# Nanobody mutations against a Colwellia antitoxin domain

The target is the antitoxin Xre/MbcA/ParS-like toxin-binding domain-containing protein from Colwellia, possibly just one domain of it.

Target sequence: MNSIIEIERCFTQEELDYLMPLLKKWTRNEPEIIIWFNTYQISACSNQTPCKLCDSGEKEALIQYIKHIEFNGFS

Starting nanobody, numbered sequentially along the chain: DVQLQASGGGSVQAGGSLRLSCVASQNLDSFDPVGWYRQVPGSQRERVALIIFSGATYAGSVEGRFTISRDNAKNSIYLQMNNLKPEDSAVYYCRALGRGDYWGQGTQVTVSS

All structures and binding changes described here are computed predictions, not measurements.

## L97W

Q: In the starting nanobody, our first reference, CDR3 residue L97 rests against target Y65. What does tryptophan do there?

A: The mutant is predicted to bind more weakly and is set aside. It has no reliable modelled pose, so poor accommodation of the larger ring is only a guess.

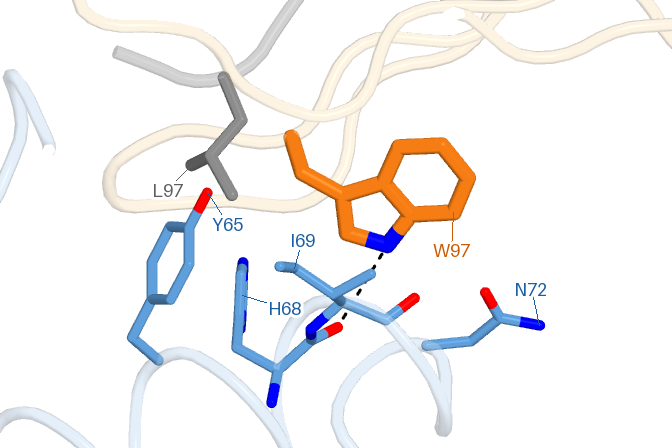
L97W beside target Y65, H68, I69 and N72, with the old side chain gray, the new one orange and target residues blue. Each close-up shows one of several predicted models, with close polar atoms joined by dashes; the text goes by what most predictions agree on, which may be fewer bonds.

## S54R and G98A

Q: Binder S54 in CDR2 hydrogen-bonds to target E32, and G98 in CDR3 grazes target S43 and A44. What if they become arginine and alanine?

A: The pair is expected to help, and this mutant becomes the reference. R54 only brushes target E32 and I35, while A98 stays as peripheral as the glycine. Binder L97 gains contact with target I69 as I52 loses it. Arginine may suit the nearby acid and alanine may stiffen its loop, but their effects cannot be separated.

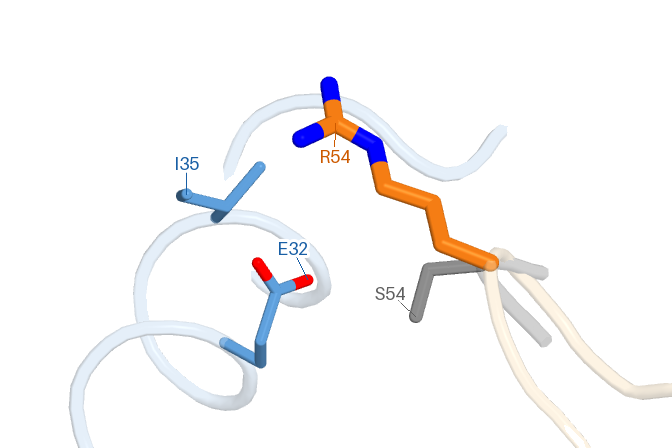
S54R with target E32 and I35.

## I52F

Q: CDR2 residue I52 lies against target W26. How does phenylalanine compare?

A: It is predicted to bind more tightly and is carried forward. F52 reaches target L23, W26, T27, W36 and I69, and binder L50 now meets W26 too. The ring probably fills this largely hydrophobic patch between helical residues better, outweighing the hydrogen bonds that binder Y37 and T57 lose to the target backbone.

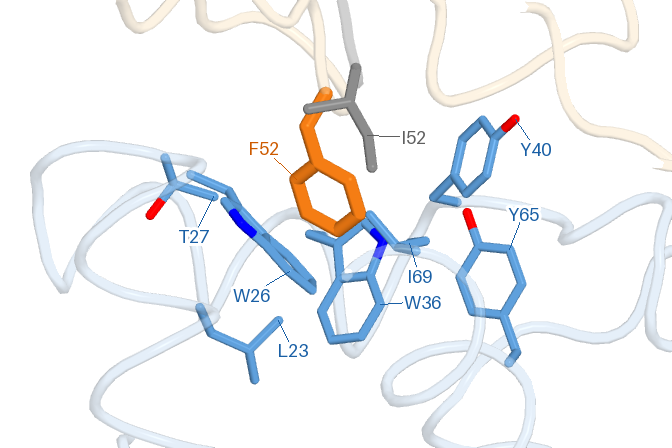
I52F among target L23, W26, T27, W36, Y40, Y65 and I69.

## T57S and L97W

Q: Binder T57 in CDR2 touches target W26 and R28, while L97 now touches target Y65 and H68. What happens with serine at 57 and tryptophan at 97?

A: Predicted binding becomes much tighter, making this the new reference. S57 settles against target K25, and W97 against I69. Framework R47 leaves the like-charged target K25, trading its salt bridge with E70 for a hydrogen bond to the I69 backbone. Since L97W alone was predicted to hurt the starting design, its effect seems to depend on the surrounding residues. Neither mutation can take sole credit.

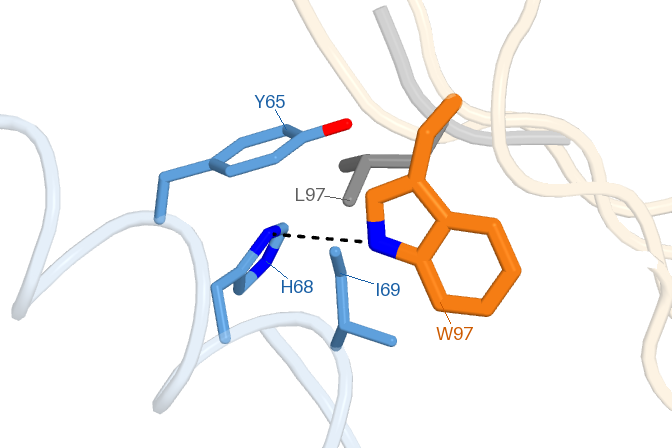
L97W with target Y65, H68 and I69.

## D32E and D101Y

Q: CDR1 residue D32 sits against target Y40 and makes a backbone hydrogen bond with Y65. CDR3 residue D101 touches and hydrogen-bonds to target H68. Can glutamate and tyrosine replace them?

A: Together they are expected to hurt badly, so the reference stands. E32 keeps the contacts of the aspartate, but Y101 leans on target H68 without the hydrogen bond. Binder R47 also returns to the vicinity of target K25 and E70. The lost bond is a plausible cause, though neither mutation is tested alone.

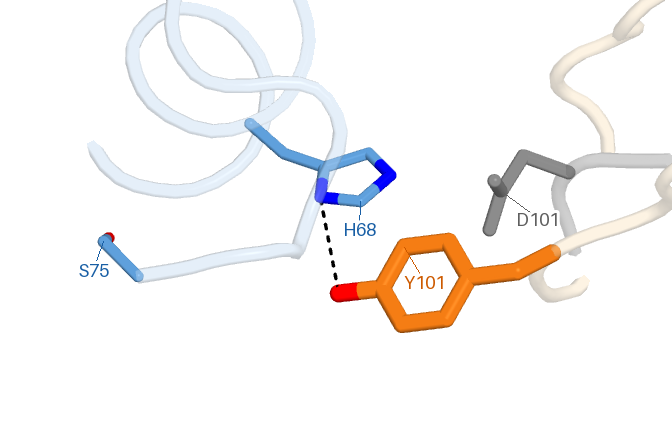
D101Y with target H68 and S75.

## F52L and D101V

Q: Binder F52 fills the patch around target W26 and W36, and D101 bonds to target H68. What about leucine at 52 and valine at 101?

A: This mutant is predicted to bind far more weakly and is dropped. No dependable pose emerges. Leucine offers less surface than phenylalanine, and valine's side chain cannot hydrogen-bond, so either could be responsible.

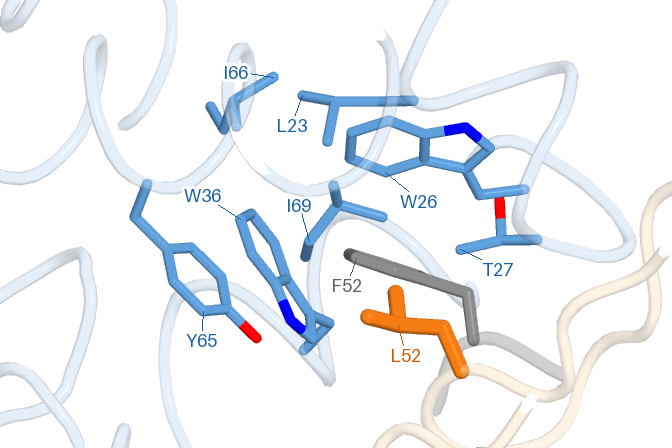
F52L among target L23, W26, T27, W36, Y65, I66 and I69.

## F31T and R54Y

Q: CDR1 residue F31 skims target Y40, and binder R54 by now forms a salt bridge with target E32. How do threonine at 31 and tyrosine at 54 fare?

A: They are predicted to be very harmful and are not kept. The mutant's placement is uncertain. Tyrosine cannot supply the charge for the salt bridge, and F31 may help shape its loop, so the cause remains open.

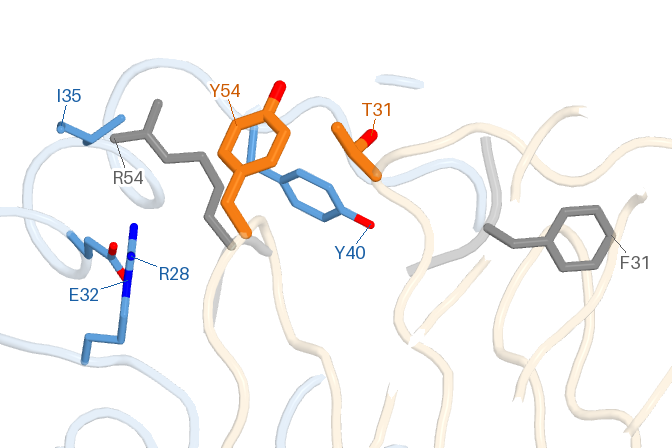
R54Y and F31T with target R28, E32, I35 and Y40.

## S57A

Q: Binder S57 rests on target K25. What comes of removing its hydroxyl?

A: Much weaker binding is predicted, and serine stays. A57 has no lasting target contact. Farther away, binder R95 loses its hydrogen bond to the target F71 backbone, and W97 moves from target I69 to Y65. The hydroxyl, which the earlier threonine also has, may help seat CDR2, although the reference shows no hydrogen bond from S57 to the target.

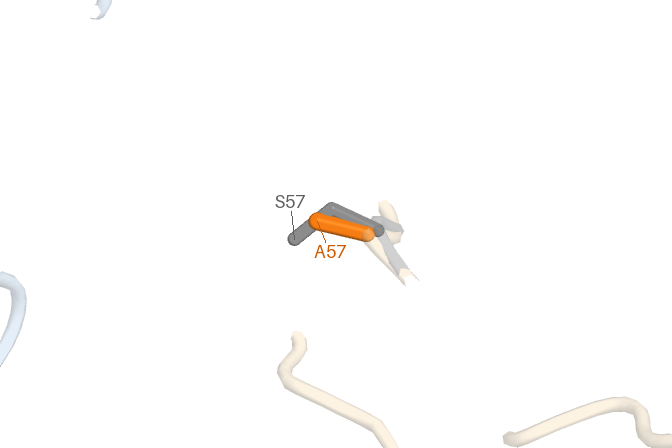
S57A, with no target residue near enough to draw.

## L50M and F52Y

Q: In CDR2, L50 touches target W26, and F52 spans target L23, W26, T27, W36 and I69. What do methionine and tyrosine do in their places?

A: The pair is expected to hurt greatly and is discarded. The nanobody shifts on the target: M50 meets I69, and Y52 keeps only W26 and I69. A hydroxyl may be hard to bury in this hydrophobic patch, but the methionine could also drive the shift.

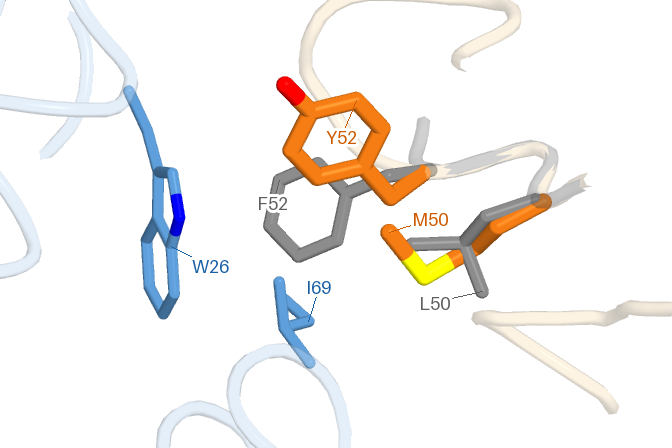
F52Y and L50M with target W26 and I69.

## F53S and S57L

Q: CDR2 residue F53 nestles against target I35, W36 and Y40, while S57 touches target K25. What if 53 shrinks to serine and 57 grows to leucine?

A: The mutant is predicted to bind much more weakly, leaving the reference unchanged. Its pose cannot be trusted. Serine presumably leaves a hydrophobic surface uncovered, and leucine may be too bulky or nonpolar at 57.

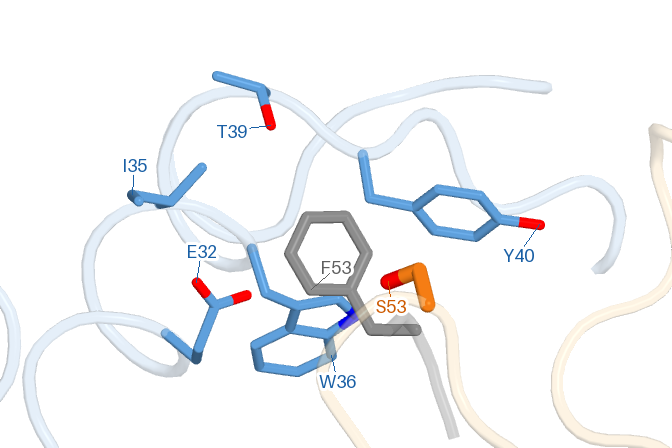
F53S with target E32, I35, W36, T39 and Y40.

## W97D

Q: Binder W97 lies on target I69. What is the effect of aspartate there?

A: It is predicted to be strongly harmful, so tryptophan remains. D97 makes only glancing contact with target A44, Y65 and H68. Binder R47 loses its bond to the target I69 backbone and moves near K25 again. A short, charged side chain probably cannot cover this helix face as leucine or tryptophan can.

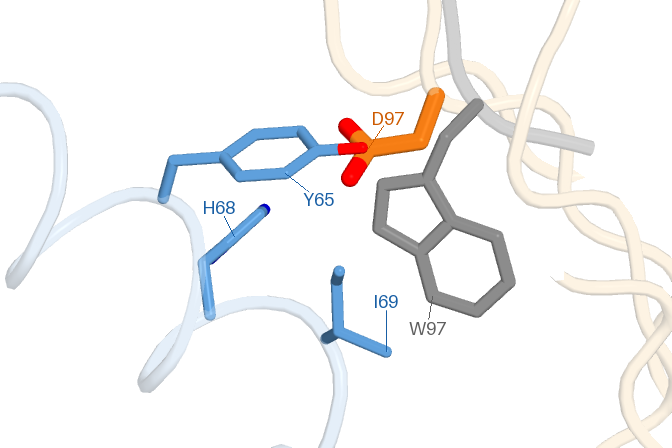
W97D with target Y65, H68 and I69.

## L50Y

Q: Binder L50 sits against target W26. How does tyrosine do in its place?

A: This mutation is expected to hurt severely and is left behind. Without a credible pose, the contacts offer no explanation. A rigid ring may simply need more room than the leucine site allows.

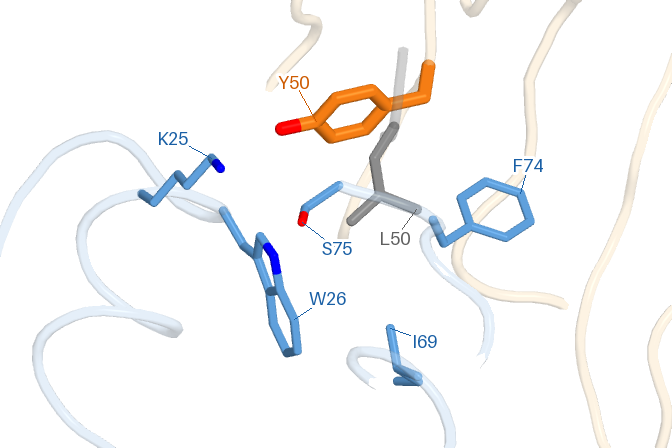
L50Y with target K25, W26, I69, F74 and S75.

## D32R

Q: Binder D32 contacts target Y40 and Y65. What follows from swapping it for arginine?

A: Predicted binding is far weaker, and aspartate is retained. The model finds no convincing arrangement for the complex. Either the added length or the reversed charge could disturb the fit of CDR1 between the two tyrosines.

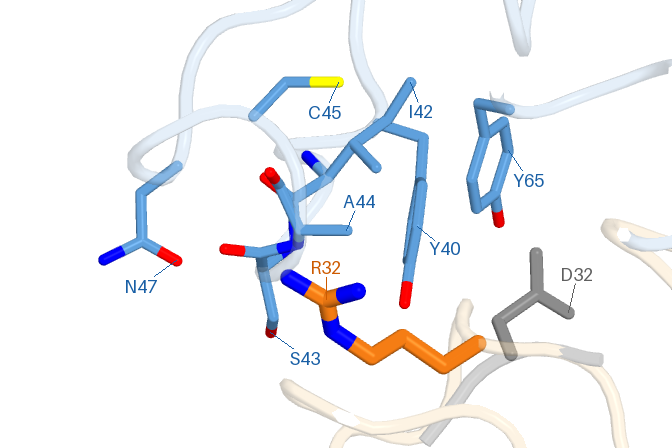
D32R with target Y40, I42, S43, A44, C45, N47 and Y65.

## R99K

Q: CDR3 residue R99 just brushes target S43 and A44. Does lysine change anything?

A: The swap is predicted to be harmless but brings no clear gain, so the reference keeps arginine. K99 grazes the same target loop. Preserving the charge at such a marginal contact probably changes little.

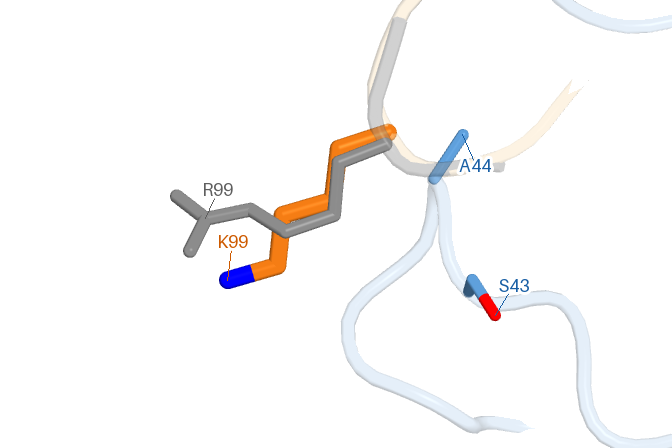
R99K with target S43 and A44.

## F53Y and S57T

Q: Binder F53 touches target I35, W36 and Y40, and S57 touches target K25. What happens if 53 gains a hydroxyl and 57 returns to threonine?

A: These small changes are expected to hurt a great deal and are not adopted. No well-defined pose is found. The hydroxyl may fit poorly at 53, or threonine may no longer suit the interface now that W97 is present.

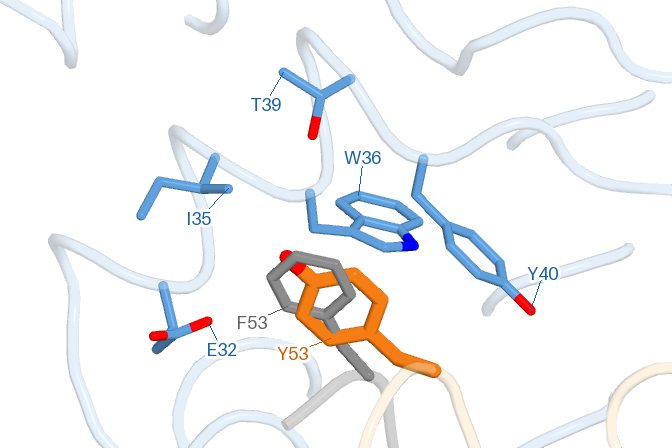
F53Y with target E32, I35, W36, T39 and Y40.

## L28I

Q: CDR1 residue L28 has no persistent contact with the target. What does isoleucine do there?

A: The mutant is predicted to bind more tightly and becomes the reference. I28 also stays off the target, so contacts do not explain the gain. An indirect effect on the shape of CDR1 is possible.

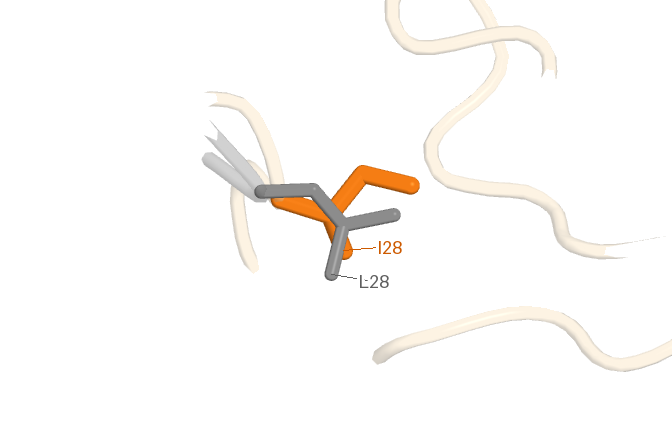
L28I, with no target residue near enough to draw.

## S30A and D32T

Q: In CDR1, S30 lightly touches target Y40 and S43, while D32 contacts target Y40 and Y65. How do alanine at 30 and threonine at 32 compare?

A: The combination is predicted to be very harmful and is rejected. Its binding geometry is unresolved. Every mutant that replaces D32 has fared poorly in the predictions, which points toward that position, but S30A may contribute.

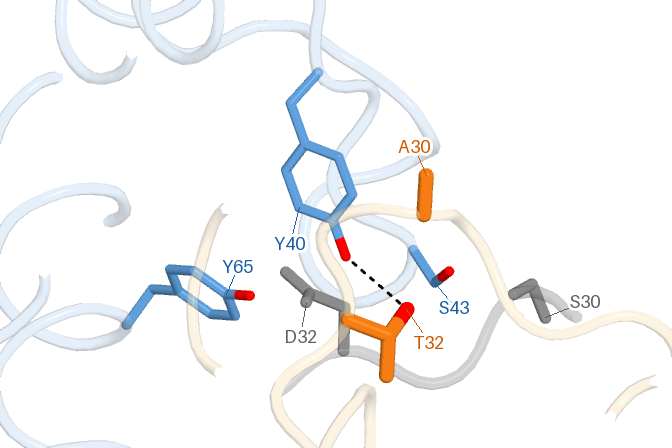
D32T and S30A with target Y40, S43 and Y65.

## The final design

The best design carries L28I, I52F, S54R, T57S, L97W and G98A. It has a confidently modelled interface and is predicted to bind much more tightly than the starting nanobody.

Final sequence: DVQLQASGGGSVQAGGSLRLSCVASQNIDSFDPVGWYRQVPGSQRERVALIFFRGASYAGSVEGRFTISRDNAKNSIYLQMNNLKPEDSAVYYCRAWARGDYWGQGTQVTVSS

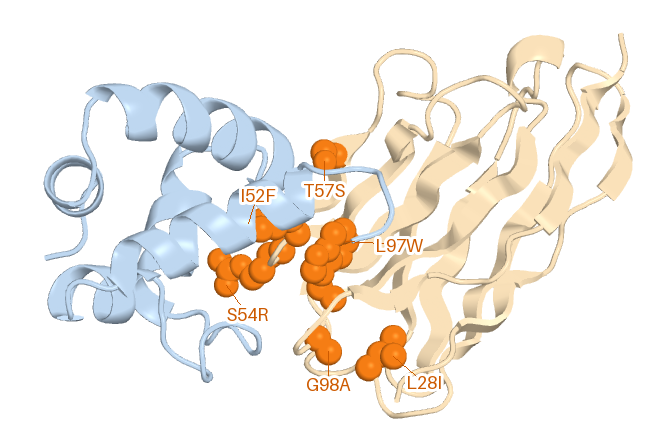
The final complex, with the target pale blue, the binder pale orange and side chains that differ from the start as orange spheres.

## What this target wants from a binder

The predictions favor hydrophobic CDR2 side chains on the target's helical surface. Binder F52 covers target L23, W26, T27, W36 and I69, with F53 on I35, W36 and Y40, and L50 on W26. In CDR3, W97 covers target H68 and I69, though it is favored only alongside the other retained mutations.

Around this core, the predictions favor well-matched polar residues: binder R54 opposite target E32, D101 bonding to H68, D32 against Y40 and Y65, and a small serine at 57 beside K25. Binder R47 and R95 bond to the target backbone at I69 and F71, and framework E63 pairs with target R28. Framework Y37, R45 and W103 rest on the target loop at N72 and F74. Away from the interface, isoleucine is favored at binder position 28, while 99 takes arginine or lysine.

The single mutations argue against tyrosine at binder position 50, arginine at 32, alanine at 57 and aspartate at 97. Replacing F52, F53, R54 or D101 also looks risky, although that evidence comes only from paired mutations.